# Mutating a nanobody against a ferritin-like diiron protein

The target was a bacterial ferritin-like diiron domain-containing protein.

Target sequence: MNTQKVNKILNEIMEYELAGVVRYTHYSLMITGPYRLPIVEFLKEQANESLQHAQQAGEILTGLDGHPSQKIAKIV

Starting nanobody, numbered sequentially rather than by an antibody scheme: EVQLVESGGGVVQPGGSLRLSCVASRIPVSKYAMAWYRQTPGNQRDWLATIIFRDIKLYADSVKGRFTVSRDNAKNTVYLQMNSLRPEDTALYYCRDFSKSYWGQGTLVTVSS

The predicted pose of the binder on its target:
Amino acid sequence: MNTQKVNKILNEIMEYELAGVVRYTHYSLMITGPYRLPIVEFLKEQANESLQHAQQAGEILTGLDGHPSQKIAKIV
Amino acid sequence: EVQLVESGGGVVQPGGSLRLSCVASRIPVSKYAMAWYRQTPGNQRDWLATIIFRDIKLYADSVKGRFTVSRDNAKNTVYLQMNSLRPEDTALYYCRDFSKSYWGQGTLVTVSS
């Protein structure tokens, strides 16, 4: 069974989701103004979801005998 | 106790279609990576398809274009739609939760004339 292509895709997905953790955490710290608290809570929830998604991709990847990347996708 | 129950197997002619179901208990299929495998006698279980968050779907080359994995979160069920079936697809089909390595008991698919 050739899983190299699938494992490459899964690593890219995982790297993207880890970038999301960083990005949403950063955004949550930048929010100011009268609606700050509910927006911060939403952004924290998005960061947690990105982490869960990265874990899903990584679990499949390792279950298919792939090696999980330590790279994080570009953060803007 | 976590259980995965596969169903929908049977006997079908080559070129036919079947839809397998995997009903999960005590785990939400929406939160876990769910997969389909199959096993022929004397061989290891072969990975076929996986569904993850946002319904991202991944397939082994042997079934890509013929099989489709999906899920219904309200019914806590994962499906495998199998089209253009071949005699080589005859096997015991299993559903799996990747995160916790739970397996079902399997459902038999036989493709023969």

Every structure here was predicted, and every binding outcome was computed from those structures rather than measured.

## Round 1: K31N, I52N, F53Q and S99R

In the starting binder, K31 made a backbone hydrogen bond to target Q56, I52 rested against target I60, and S99 hydrogen-bonded to target E59. Binder F53 lay against target I13, E17, H53 and Q56, with a backbone hydrogen bond to the last.

Of the two designs, the start was by far the better predicted binder and remained the current lead. The variant could not be placed reliably. Making two hydrophobic CDR2 residues polar was a plausible cause, though no mutation was isolated.

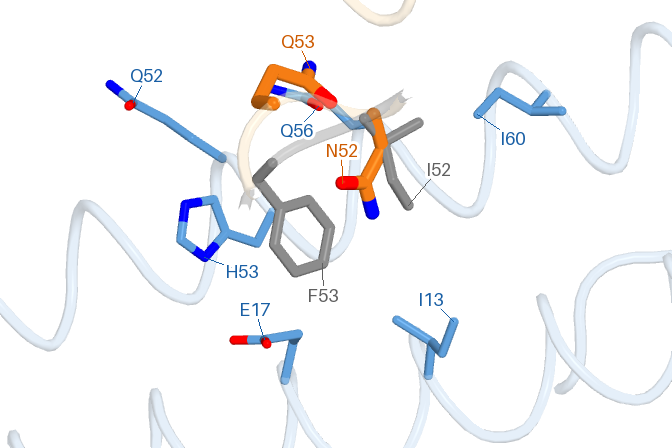
F53Q and I52N overlaid on the earlier pose near target I13, E17, H53, Q56 and I60, with old side chains gray, new ones orange and target residues blue. Only one of the repeated predictions is pictured each time, with dashes for its possible hydrogen bonds; a bond that most other predictions lack is treated as absent in the text.

## Round 2: F53L

Leucine replaced the binder ring that touched target I13, E17, H53 and Q56.

Introducing F53L lowered predicted binding, and the current lead stayed. No dependable pose emerged. Leucine is also hydrophobic, so the position probably needed the ring's size or flat shape as well.

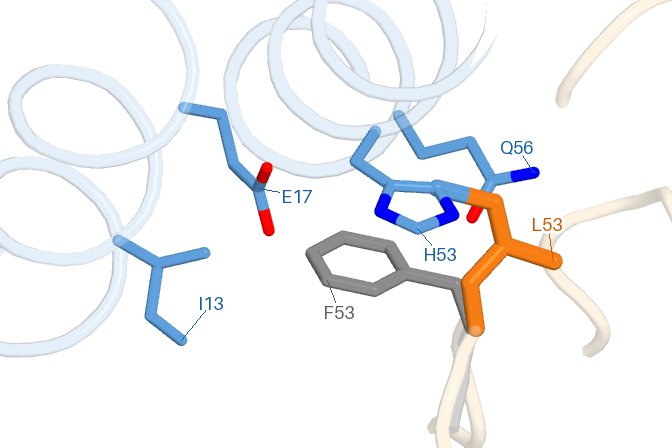
F53L beside target I13, E17, H53 and Q56.

## Round 3: I52M and Y59P

Both mutations fell in CDR2, where I52 touched target I60 and Y59 only grazed target V6.

This variant was predicted to bind more tightly and became the current lead. Binder M52 reached target L10, A57 and I60, while P59 still only grazed target V6. Binder W47 gained target T3, binder I56 lost target I13, and binder K64 no longer sat near the like-charged target K5. Methionine's longer, flexible chain may have fitted the hydrophobic surface better, but proline could also have contributed.

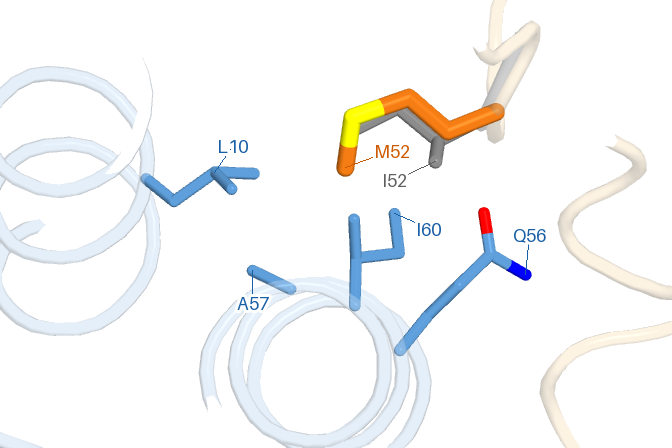
I52M among target L10, Q56, A57 and I60.

## Round 4: Y32R

Binder Y32, in CDR1, had only brushed target Q56.

The Y32R variant outperformed the current lead in predicted binding and replaced it. Arginine also made little contact with target Q56, but binder R96 gained a hydrogen bond to the backbone of target G63. The benefit may therefore have been indirect.

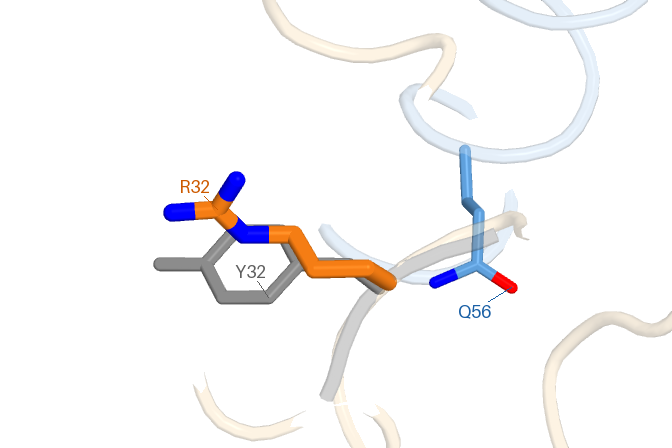
Y32R near target Q56.

## Round 5: K31T, K57T, L58M and S99R

Binder K31 made its backbone hydrogen bond to target Q56, and binder K57 had no lasting contact. In CDR2, L58 touched target V6 and L10, while S99 in CDR3 by now only skimmed target E59.

The predicted verdict was favorable, and all four mutations were carried forward. Binder T31 kept the backbone bond, T57 stayed clear of the target, M58 touched target M1 and L10, and R99 lay against target E59 in a salt bridge. Binder P59 and D61 gained backbone hydrogen bonds with target M1, while binder F53 and R54 lost their contacts with target E17. The new charge pair and backbone bonds plausibly outweighed those losses, though no single mutation could be credited.

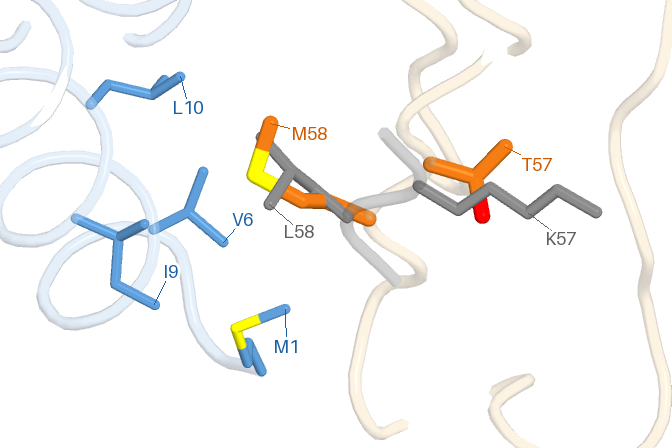
L58M and K57T with target M1, V6, I9 and L10.

## Round 6: S101N

Binder S101, in CDR3, had no consistent contact with the target.

Neither the variant nor the current lead was the better predicted binder, so serine stayed. Asparagine likewise found no partner, although binder R96 gained packing against target G63. This exchange of polar residues probably lay too far from the target to matter.

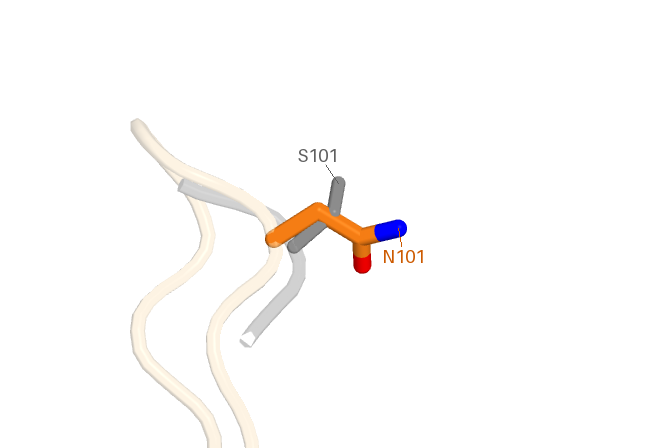
S101N, with no target residue close enough to draw.

## Round 7: T31Y and R54N

Binder T31 held the backbone hydrogen bond to target Q56, and binder R54 now formed a salt bridge with target E49.

Introducing the pair sharply lowered predicted binding, and both were dropped. The variant's position was uncertain. Asparagine cannot form a salt bridge, and tyrosine might have crowded CDR1; either could have been responsible.

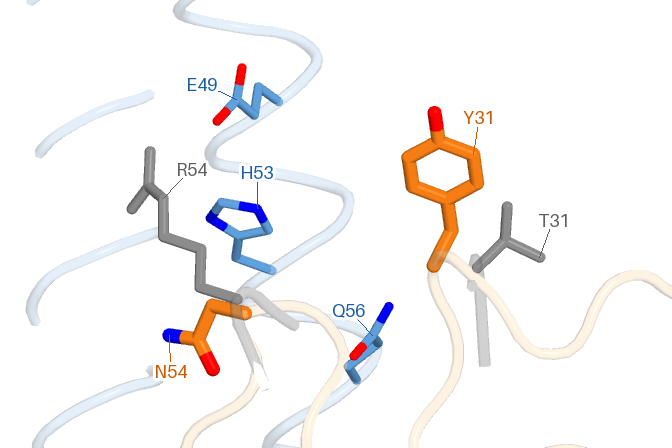
T31Y and R54N overlaid on the earlier pose near target E49, H53 and Q56.

## Round 8: R32N, A33H, M52Q and R99N

On the binder, R32 brushed target Q56, A33 sat against target I60, M52 touched target L10, A57 and I60, and R99 paired with target E59.

This variant was predicted to bind far more loosely and was set aside. Without a reliable pose, several explanations remained open: extra bulk at position 33, a polar amide facing hydrophobic residues at 52, and the loss of two positive charges.

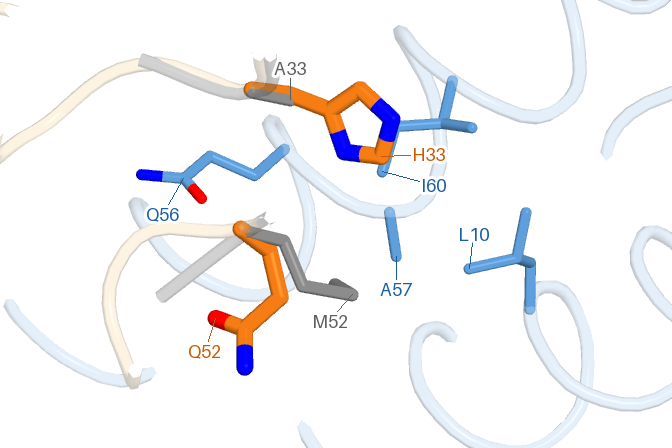
M52Q and A33H overlaid on the earlier pose near target L10, Q56, A57 and I60.

## Round 9: A33Y and R54L

Binder A33 touched target I60, and binder R54 paired with target E49.

The variant fell far short of the current lead in predicted binding and was discarded. It had no well-defined placement. Tyrosine may not have fitted where alanine's methyl group sat, but leucine also removed a charge, so the cause remained ambiguous.

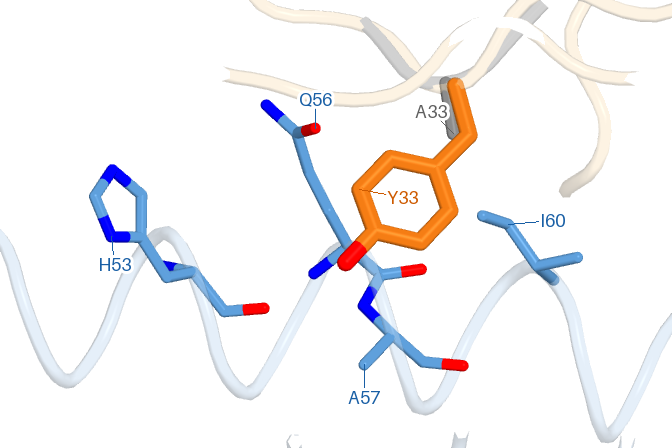
A33Y overlaid on the earlier pose near target H53, Q56, A57 and I60.

## Round 10: M58I and S101N

Binder M58 lay against target M1 and L10, while binder S101 had no regular partner.

The computed verdict was neutral, leaving the current lead unchanged. Binder I58 touched target V6 instead, and N101 remained unengaged. The backbone-to-backbone bonds from binder P59 and D61 to target M1 disappeared, as did binder F98's contact with target L64. Position 58 apparently accepted different hydrophobic shapes, and those backbone bonds seemed dispensable.

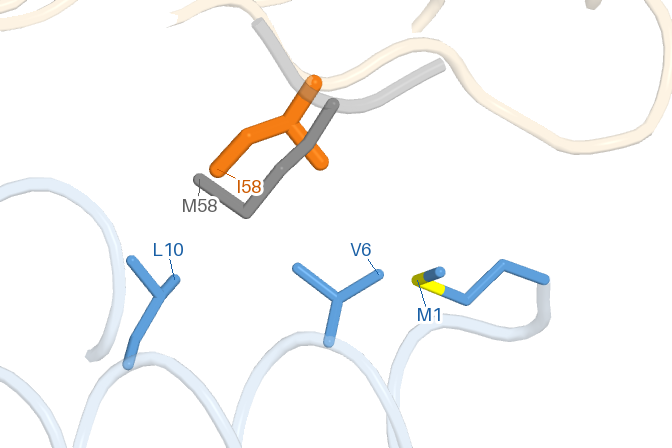
M58I beside target M1, V6 and L10.

## Round 11: F53N and R99Y

Binder F53 rested against target I13, H53 and Q56, and binder R99 formed the salt bridge with target E59.

Of the two designs, the current lead was much the better predicted binder and was retained. The variant's pose was unresolved. Losing both the CDR2 ring and the CDR3 charge probably weakened two parts of the interface at once.

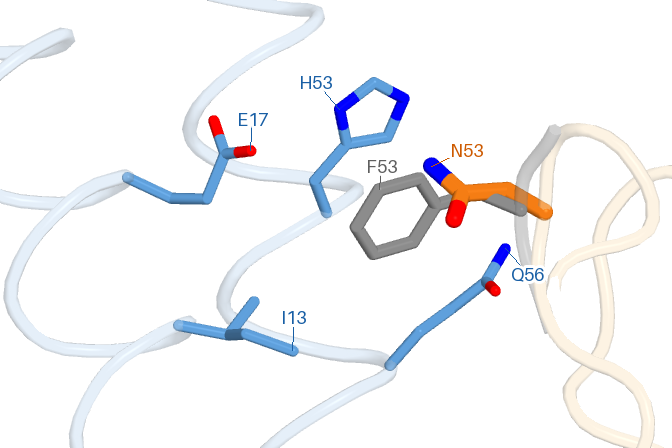
F53N overlaid on the earlier pose near target I13, E17, H53 and Q56.

## Round 12: R32W

Binder R32 made only glancing contact with target Q56.

Introducing R32W greatly lowered predicted binding, so arginine stayed. Tryptophan spread over target Q55, Q56 and E59, while binder R99 lost its packing and salt bridge with target E59. The bulky ring may have displaced that arginine, illustrating how new contacts can cost a neighbor a more useful one.

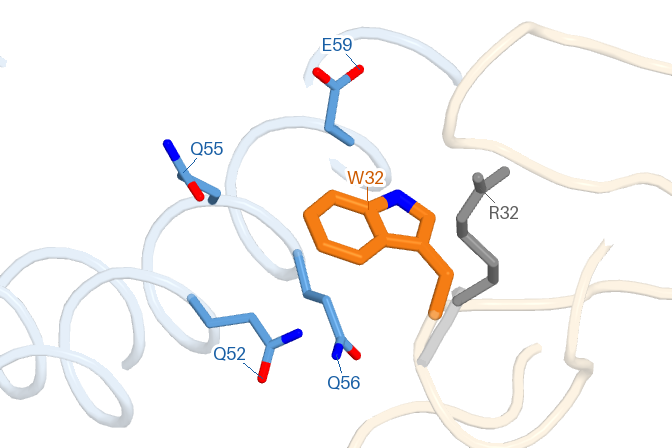
R32W beside target Q52, Q55, Q56 and E59.

## Round 13: F98G

Binder F98, in CDR3, covered target E59, I60, G63 and L64.

With glycine there, the nanobody was predicted to bind more loosely, and the mutation was dropped. Binder G98 scarcely reached target E59 and I60. Binder M52 lost target A57 and I60, and binder R96 lost its bond to target G63, although binder M58 gained target I9. Removing the ring seemed to loosen the surrounding interface too.

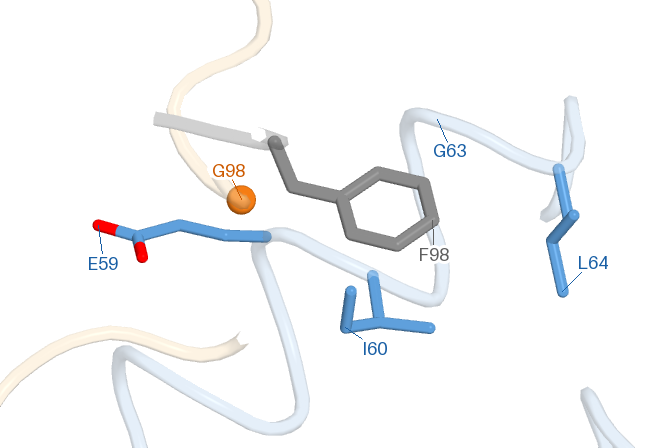
F98G beside target E59, I60, G63 and L64.

## Round 14: A33K and R99P

Binder A33 sat against target I60, and binder R99 paired with target E59.

The variant's predicted binding fell far below that of the current lead, which stayed. No trustworthy pose was found. Lysine may have forced bulk and charge into a tight space, while proline removed the charge pair and could have distorted CDR3.

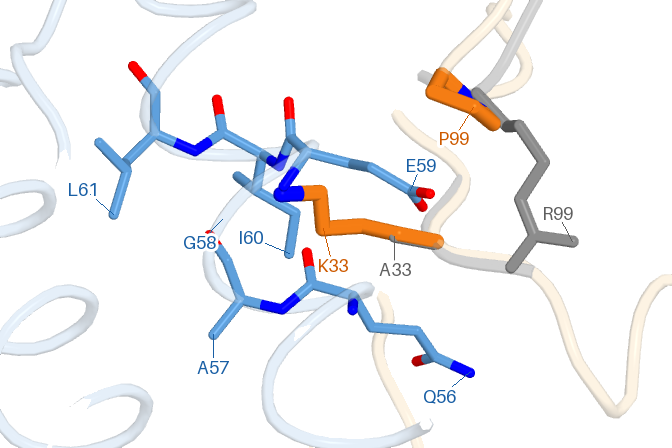
A33K and R99P overlaid on the earlier pose near target Q56, A57, E59 and I60.

## Round 15: F53Q and F98K

Binder F53 touched target I13, H53 and Q56, and binder F98 touched target E59, I60, G63 and L64.

The predicted verdict was strongly unfavorable, and neither mutation was kept. The complex could not be modelled with confidence. Flexible polar or charged side chains were probably poor substitutes for two broad, nonpolar rings.

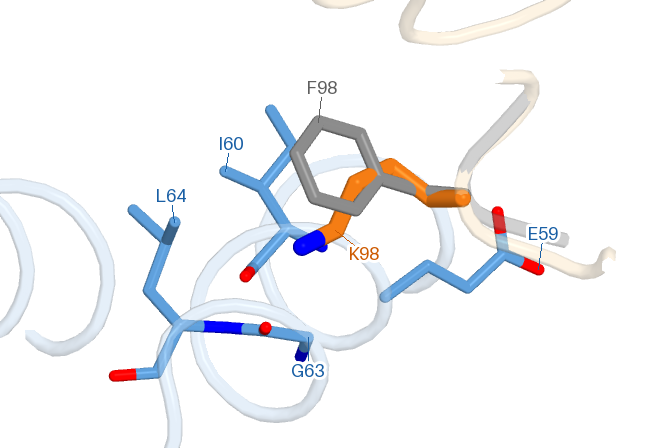
F98K overlaid on the earlier pose near target E59, I60, G63 and L64.

## Round 16: F53L and R96P

Binder F53 lay against target I13, H53 and Q56, while R96 in CDR3 hydrogen-bonded to the backbone of target G63.

The current lead was by far the better predicted binder of the two and stayed. The variant lacked a reliable pose. F53L alone had cost less in round 2, suggesting that proline added harm by removing the bond or bending the loop, although that comparison involved an earlier design.

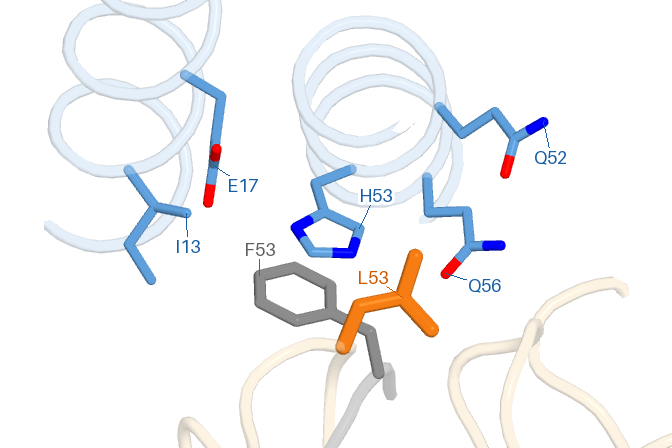
F53L near target I13, E17, Q52, H53 and Q56.

## Round 17: F98L

Leucine replaced the binder ring covering target E59, I60, G63 and L64.

Introducing F98L lowered predicted binding severely, so phenylalanine was retained. No clear pose resulted. A flat ring may have suited the helix surface exposed at target G63, which has no side chain. The contacts did not explain why leucine fared worse than glycine.

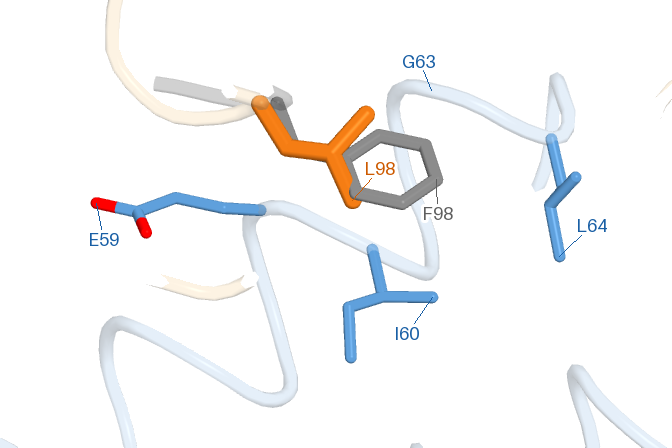
F98L beside target E59, I60, G63 and L64.

## Round 18: F53Y, R54W, R96S and F98G

In CDR2, F53 touched target I13, H53 and Q56, and R54 paired with target E49. In CDR3, R96 bonded to target G63, and F98 covered target E59, I60, G63 and L64.

This variant was predicted to bind more loosely and was not adopted. Binder Y53 kept the ring's contacts and added a hydrogen bond to target E17, while W54 leaned on target H53. Binder S96 and G98 made little or no contact. Binder R99 lost its salt bridge but touched target T62, and binder K100 gained packing and a hydrogen bond with target G63. The new contacts apparently failed to repay the losses, and tyrosine's own effect remained unknown.

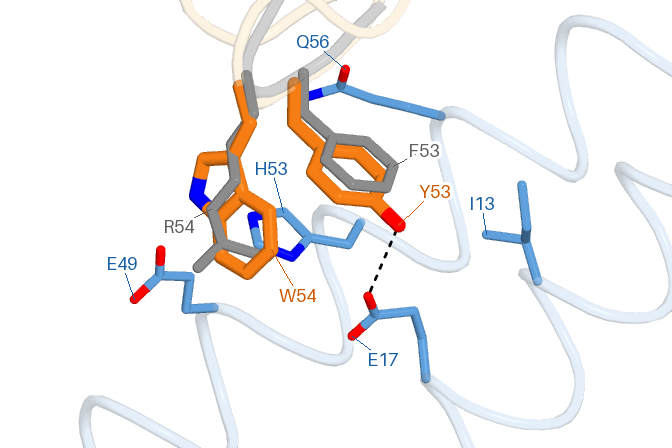
F53Y and R54W among target I13, E17, E49, H53 and Q56.

## Round 19: A33R

Arginine replaced the small CDR1 residue that sat against target I60.

The A33R variant greatly underperformed the current lead in predicted binding and was rejected. It could not be positioned reliably. This mutation isolated position 33 and suggested a shortage of room, consistent with the earlier combinations carrying histidine, tyrosine or lysine there.

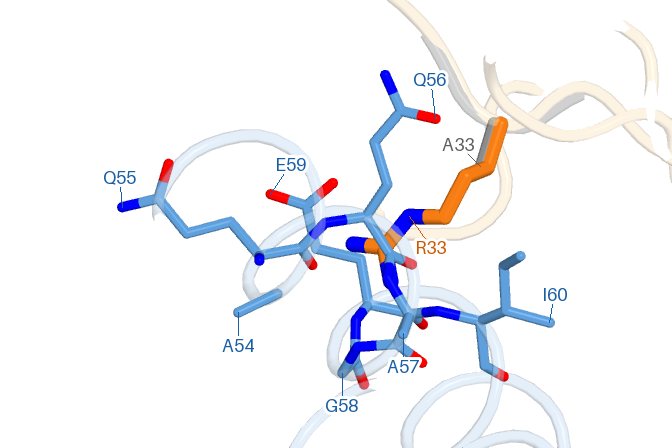
A33R overlaid on the earlier pose near target residues A54 through I60.

## The final design and what the target favored

The best design came from round 5 and carried K31T, Y32R, I52M, K57T, L58M, Y59P and S99R. It was predicted to bind far better than the start, with moderate confidence in its modelled interface.

Final sequence: EVQLVESGGGVVQPGGSLRLSCVASRIPVSTRAMAWYRQTPGNQRDWLATIMFRDITMPADSVKGRFTVSRDNAKNTVYLQMNSLRPEDTALYYCRDFRKSYWGQGTLVTVSS

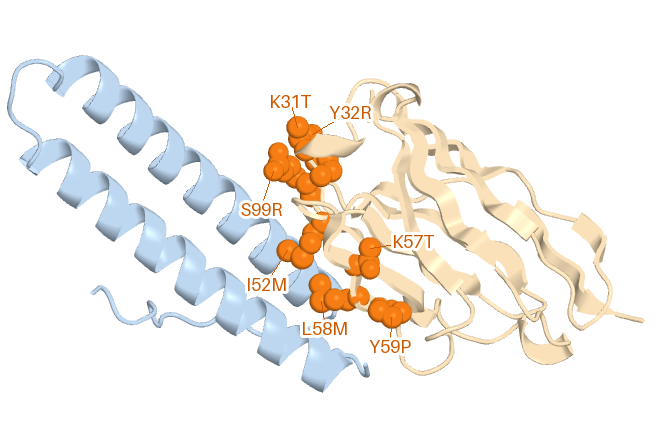
The whole final complex, with the target pale blue, the binder pale orange and side chains that differ from the start as orange spheres.

The predictions favored a hydrophobic core around target I60, formed by binder A33, T50, M52 and F98. They preferred a small residue at 33 and phenylalanine at 98, with methionine a good candidate at 52. Binder position 53 appeared to need an aromatic ring against target I13, H53 and Q56. Framework W47, never varied, covered target T3, V6 and L64, while binder position 58 accepted methionine or isoleucine.

Around that core, the favored design used arginines: R99 paired with target E59, R54 with target E49, and R96 with the backbone of target G63, although none was tested alone. At binder position 32, arginine did better than tyrosine or tryptophan despite little direct contact.

The predictions argued against enlarging binder position 33, placing tryptophan at 32, or replacing the rings at 53 and 98 with nonaromatic residues, even leucine. Less directly, they disfavored polar amides at 52 and removal of the arginines that engaged the target.